Nanobody variants against the Pseudaeromonas SecY-interacting protein

Target, the SecY-interacting protein from Pseudaeromonas: MSDQVVSALSAFFERWLRYQSSRLLPLRVALDPDWVSPCLHGPVVDGQQCWRPTLRQAPGSMANLESALNTRFHPAVAAFYGHWFSQPLQASFKGLSLTLLQPWNEADYERLQENLLAHWLMQRRLKLPESHFLATTRRDDRVISLDNLSGAVQLEQLGVGCVAVLATDLATFLNRLEPLVAPVPGEVGD

Starting nanobody, numbered sequentially rather than by an antibody scheme: QVQLQESGGGSVQAGGSLRLSCVASGSTLGINVMDWYRQAPGKQRELVAGITFLGRTNYGDFVKGRFTISRDNAKNTVYLQMDSLKPEDTAVYYCAAIRMYSSRHERLYWGHGTQVTVSS

All structures and outcomes here were computed by a prediction model, not measured in an experiment.

The first variant made the edit L29A in CDR1, and predicted affinity was higher than for the starting design. Leu29 had rested against target Met122, Leu126 and Leu158, whereas alanine reached only Leu158. Binder Arg99 also gained a salt bridge to target Asp140, so the smaller side chain may have let the loops settle better. This became the running best.

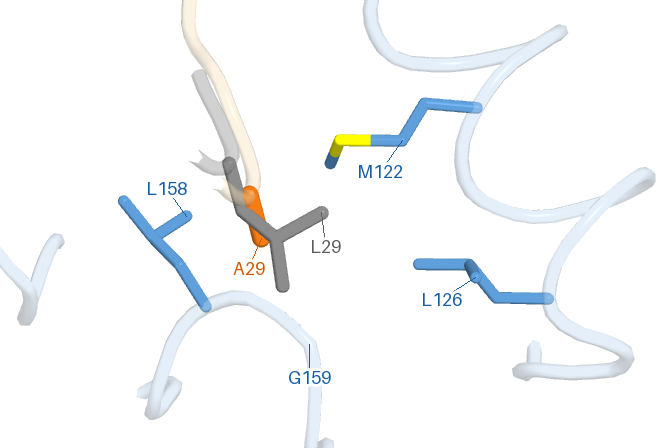
L29A beside target Met122, Leu126 and Leu158, with the old side chain gray, the new one orange and target residues blue. Only one of the repeated predictions is pictured each time, with dashes for its possible hydrogen bonds; some don't hold up in repeat predictions, and the text doesn't count them.

N32L, also in CDR1, had a strongly negative predicted effect and was dropped. Leucine still touched target Asn115 but could not replace the asparagine's hydrogen bond to it. Binder Met100 lost its packing against target Ala118 and Met122, and binder Tyr101 its hydrogen bond to target His119, suggesting that a polar contact here helped seat CDR3.

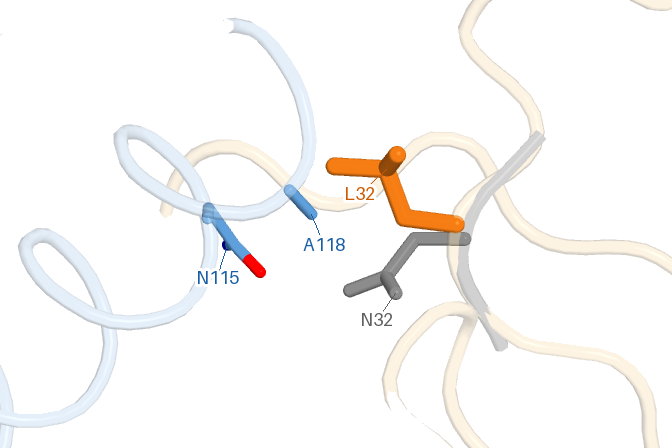
N32L beside target Asn115 and Ala118.

With F53Y in CDR2 and H105V in CDR3, predicted affinity was higher. Tyr53 kept the ring's contacts with target Ala118 and Met122 and added a hydrogen bond to Arg125, a natural partner for a hydroxyl. His105 had no stable partner, while valine lay against target Pro88, Leu101 and Thr136. Elsewhere, binder Thr52 gained a hydrogen bond to target Glu114, and binder Arg99 lost its salt bridge. Both edits were carried forward, though neither could be credited alone.

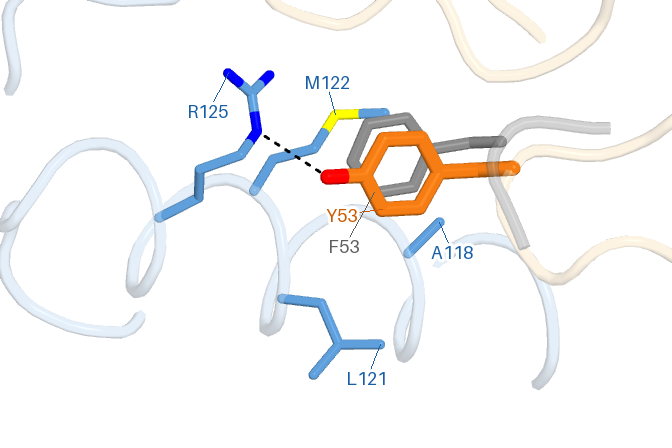
F53Y among target Ala118, Leu121, Met122 and Arg125.

The next variant combined L54F and R56L in CDR2 with R107K in CDR3, and its predicted effect was negative. Phe54 lay along the target helix at Leu117, Ala118 and Leu121, giving up leucine's contact with Glu114. Replacing the arginines removed salt bridges to target Glu114 and Asp140, and binder Thr52 also let go of Glu114. Leaving that glutamate without its partners was a plausible cost. The edits were not kept.

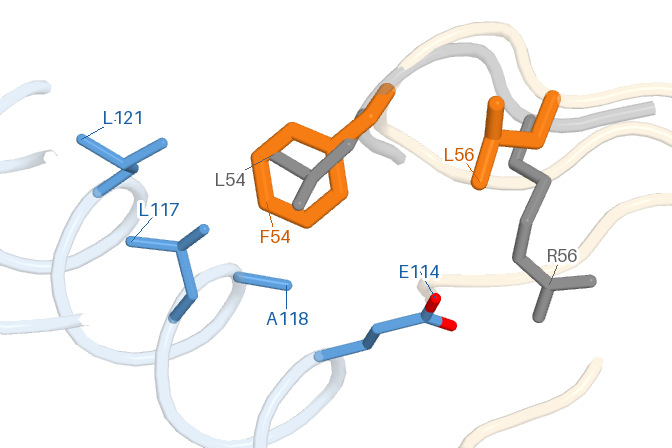
L54F and R56L near target Glu114, Leu117, Ala118 and Leu121.

I31L, Y53H and R107H, one edit in each CDR, gave much lower predicted affinity and were discarded. His53 retained target Ala118 but lost Met122 and the hydrogen bond to Arg125. His107 touched target Asp140 without a salt bridge, and Leu31 lost a faint contact with target Met122. The smaller ring at 53 may have covered the helix less well, but its share was not isolated.

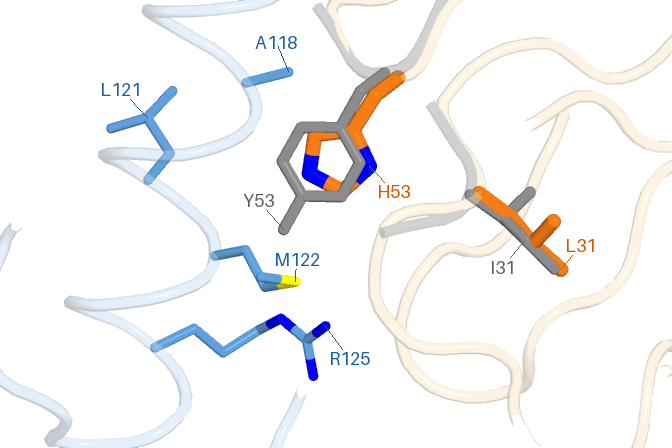
Y53H and I31L with target Ala118, Leu121, Met122 and Arg125.

For the CDR3 edits M100E, S102T and L108T, the predicted effect was positive. Glu100 preserved the backbone hydrogen bond to target Asn115, added another bond to it and packed against target Arg111. An acidic side chain plausibly suited this polar, positively charged spot, although it was not tested alone. Thr102 traded serine's packing against target Leu112 for several glancing contacts, and binder position 108 had no steady partner before or after. This variant became the running best.

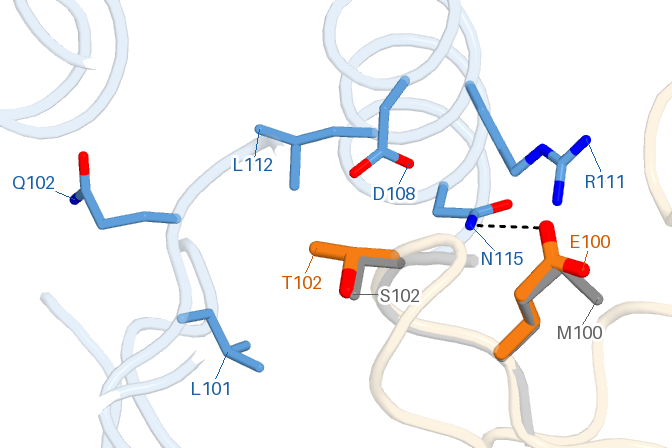
S102T and M100E near target Asp108, Arg111, Leu112 and Asn115.

A29G in CDR1 left predicted affinity about level. Alanine had packed against target Leu158, while glycine only grazed Leu158 and Gly159, and binder Arg99 picked up a contact with target Asp141. The methyl group seemed to matter little, and Ala29 stayed.

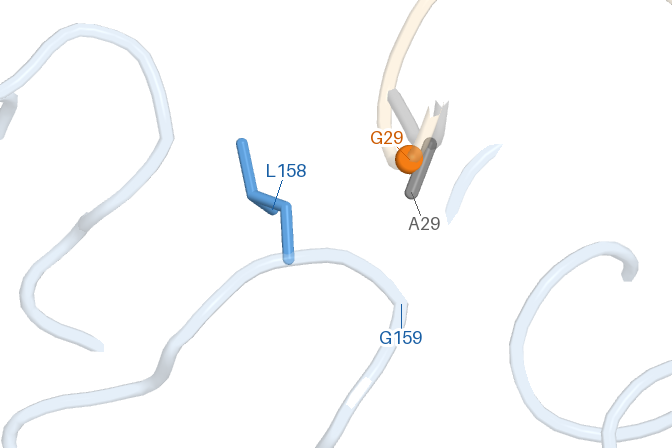
A29G beside target Leu158 and Gly159.

Y53R in CDR2 lowered predicted affinity. Tyrosine's packing against target Ala118 and Met122 disappeared, and its hydrogen bond to target Arg125 gave way to two positive charges close together. Repulsion and the missing ring probably both contributed, and Tyr53 was retained.

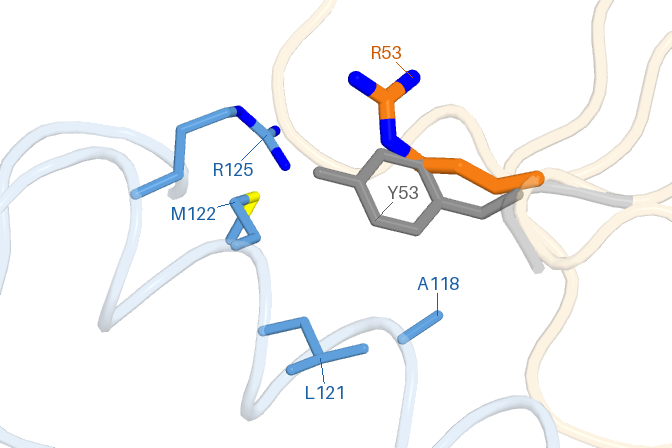
Y53R among target Ala118, Leu121, Met122 and Arg125.

Tried alone, R107K in CDR3 had a roughly neutral predicted effect and was not adopted. Lysine stayed against target Asp140 but did not form arginine's salt bridge. That bridge appeared dispensable, which pointed to the CDR2 edits as the likelier cost in the earlier variant containing R107K.

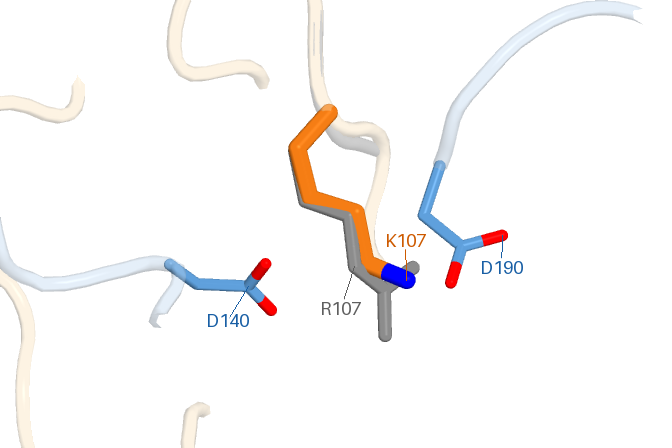
R107K with target Asp140 and Asp190.

N32Y, L54I and R107N, spread over the three CDRs, left predicted affinity essentially unchanged. Tyr32 exchanged the hydrogen bond to target Asn115 for one to His119 and packed against both, as well as Ala118. Ile54 kept leucine's contacts with target Glu114 and Leu117, while Asn107 only brushed target Asp140. Unlike leucine, tyrosine could still hydrogen-bond from position 32, which may explain why this combination was tolerated. The running best stood.

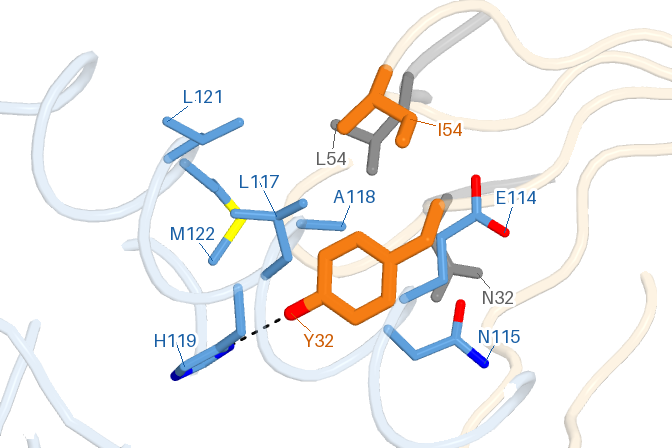
N32Y and L54I along target Glu114, Asn115, Leu117, Ala118 and His119.

R104L in CDR3 made no appreciable difference to predicted affinity and was set aside. Leucine lost the hydrogen bond to target Gln87 but still lay against Gln87, Pro88 and Trp104. Arginine had probably served here more as a packing surface than as a charge.

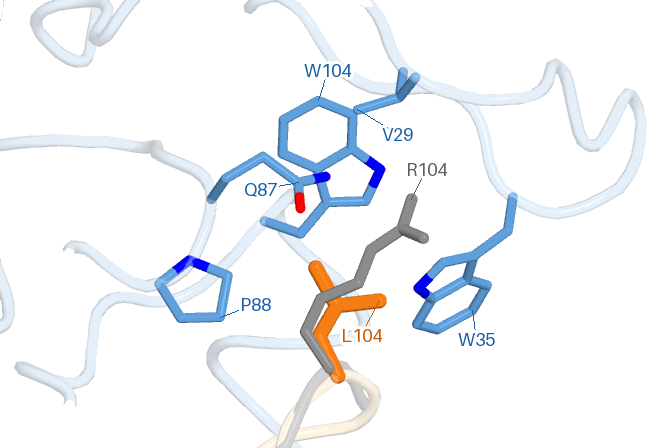
R104L near target Gln87, Pro88 and Trp104.

Combining A29M and G30K in CDR1 with S103F in CDR3 had a strongly negative predicted effect, and none was kept. The variant could not be placed reliably on the target, so its contacts were unknown. Previously, Ala29 and Gly30 had sat by target Leu158, and Ser103 had hydrogen-bonded to target Trp35 and Asp108. Phenylalanine lacks serine's hydroxyl, and all three edits added bulk, so lost bonds or crowding could have been responsible.

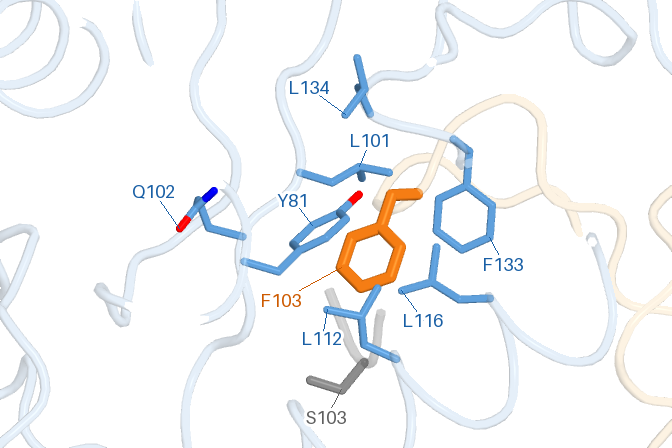
S103F, with the variant laid onto the earlier design's pose, near target Leu101, Gln102, Leu112 and Phe133.

With R104Y in CDR3, predicted affinity stayed about the same. Tyrosine gave up the hydrogen bond to target Gln87, kept arginine's packing and also reached target Trp35, while binder Glu100 gained a salt bridge to target Arg111. The extra contacts brought no clear benefit, again suggesting a permissive position, and Arg104 remained.

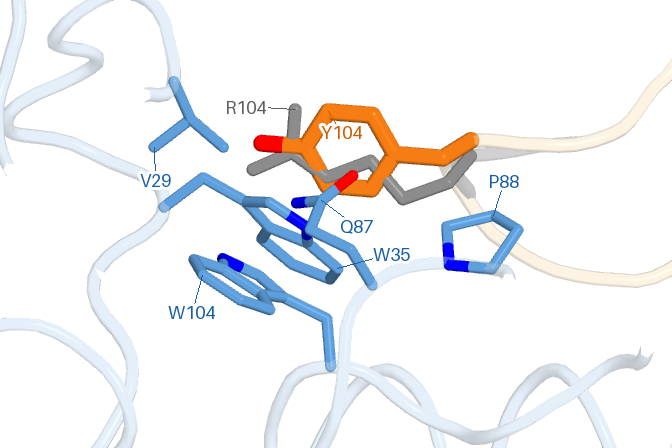
R104Y near target Trp35, Gln87, Pro88 and Trp104.

The CDR3 pair E100I and V105Y sent predicted affinity far lower and was rejected. Ile100 held the backbone hydrogen bond to target Asn115 but lost the side-chain bond and the contact with target Arg111. Tyr105 met target Thr136 instead of Pro88 and Leu101, and binder Arg107 lost its packing against target Asp140. Either lost polarity at 100 or a bulky ring at 105 might have been the cause.

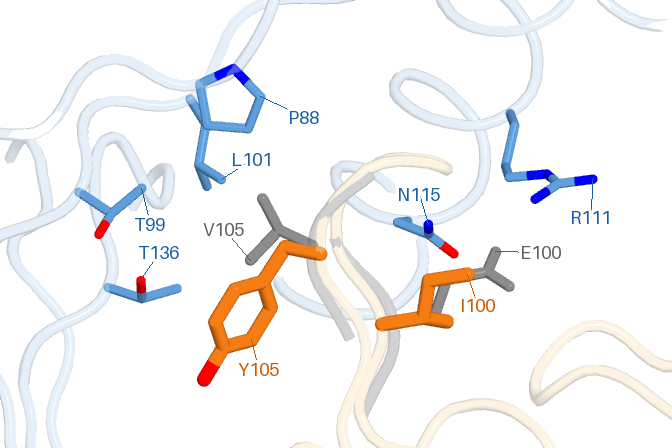
V105Y and E100I with target Pro88, Leu101, Arg111, Asn115 and Thr136.

For I31L in CDR1 with R99P in CDR3, the predicted effect was large and negative. Leu31 gave up only a faint touch on target Met122, but Pro99 lost both a hydrogen bond to the target's Asp140 backbone and packing against Leu158. Binder Glu100 and Tyr101 each also lost a hydrogen bond to target Asn115. Proline restricts the backbone and may have reshaped the loop, though I31L could not be excluded. Neither edit was kept.

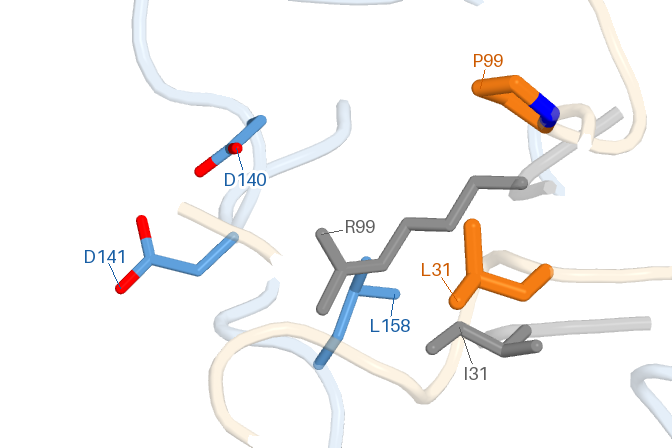
R99P and I31L with target Asp140, Asp141 and Leu158.

R56N in CDR2 and Y101N in CDR3 together gave much lower predicted affinity and were dropped. Asn56 could not form arginine's salt bridge to target Glu114. Binder Tyr101 had covered target Leu101, Phe133, Thr136 and Val143, whereas asparagine reached only the first two. Binder Glu100 and Ser103 also lost a hydrogen bond each. A short amide probably filled that mostly nonpolar patch poorly, but the lost charge pair may have mattered too.

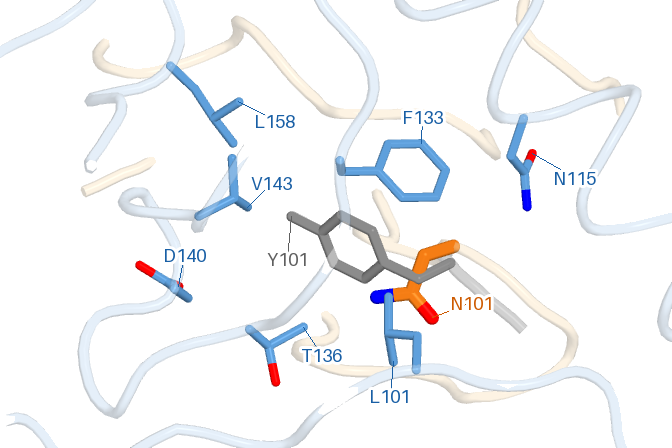
Y101N among target Leu101, Phe133, Thr136 and Val143.

In CDR1, A29G with G30S had a negative predicted effect and was not carried forward. Gly29 loosened the contact with target Leu158, while Ser30 gained a hydrogen bond to target His119 that glycine had lacked. Since A29G alone had been neutral, G30S or the pairing was implicated. The contacts did not explain the loss, but the loop may have needed glycine's flexibility at 30.

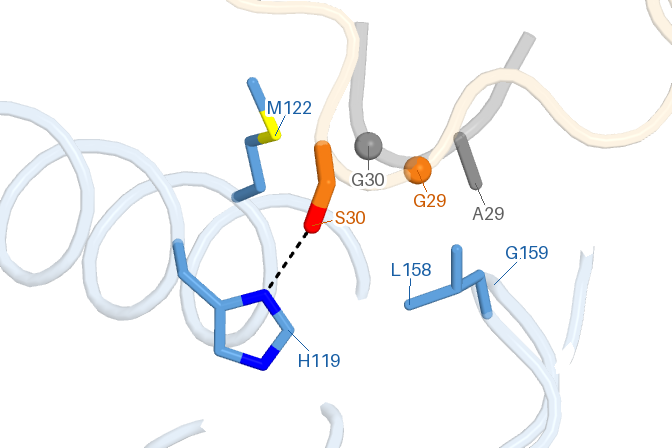
G30S and A29G near target His119, Met122, Leu158 and Gly159.

After V105R in CDR3, predicted affinity was little changed, and the running best stood. Arginine lost valine's packing against target Pro88 and Leu101 and found no lasting partner. Binder Glu100 gained a salt bridge to target Arg111, though it and binder Ser103 each lost a hydrogen bond. Valine's packing was apparently either minor or compensated.

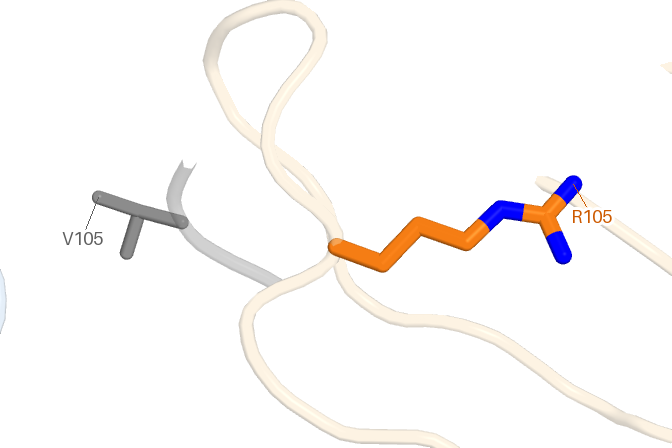
V105R, with the old binder laid onto the new pose and no target residue near enough to draw.

The best design overall carried L29A, F53Y, M100E, S102T, H105V and L108T. Its interface was confidently modelled, and its predicted affinity was much higher than that of the starting nanobody.

Final sequence: QVQLQESGGGSVQAGGSLRLSCVASGSTAGINVMDWYRQAPGKQRELVAGITYLGRTNYGDFVKGRFTISRDNAKNTVYLQMDSLKPEDTAVYYCAAIREYTSRVERTYWGHGTQVTVSS

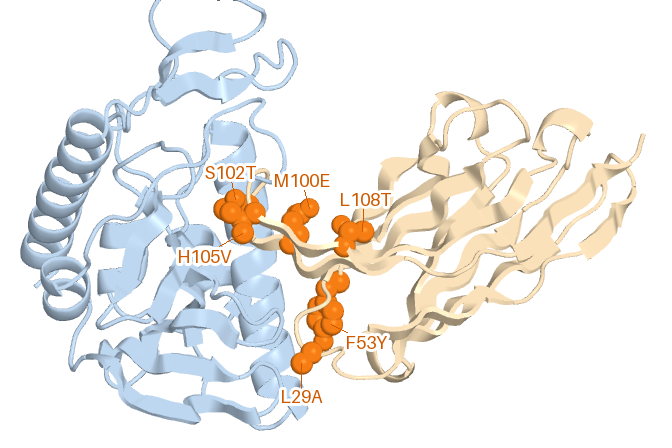
The final complex, with the target pale blue, the binder pale orange and side chains that differ from the start as orange spheres.

The predictions favored a binder that matched both the polar and nonpolar parts of the target's helical surface from Asp108 to Arg125. In CDR2, that meant a tyrosine at 53 covering target Ala118 and Met122 and bonding to Arg125, an aliphatic residue at 54, and Thr52 and Arg56 engaging target Glu114. Around target Asn115, they favored hydrogen-bonding side chains at binder positions 32 and 100. CDR3 also appeared to rely on Arg99 at the target's Asp140 backbone, an aromatic ring at 101 over target Phe133 and Val143, and a small polar residue at 103 by target Trp35 and Asp108. Many of these preferences were inferred from combined edits.

Small residues were favored at binder positions 29 and 30, while 104, 105 and 107 each tolerated a substitution without predicted gain. The clearest things to avoid were leucine at 32 and arginine at 53 facing target Arg125. Proline at 99, added bulk across 29, 30 and 103, and stripping the polar partners from target Glu114 or Asn115 were also disfavored, though seen in combination with other changes.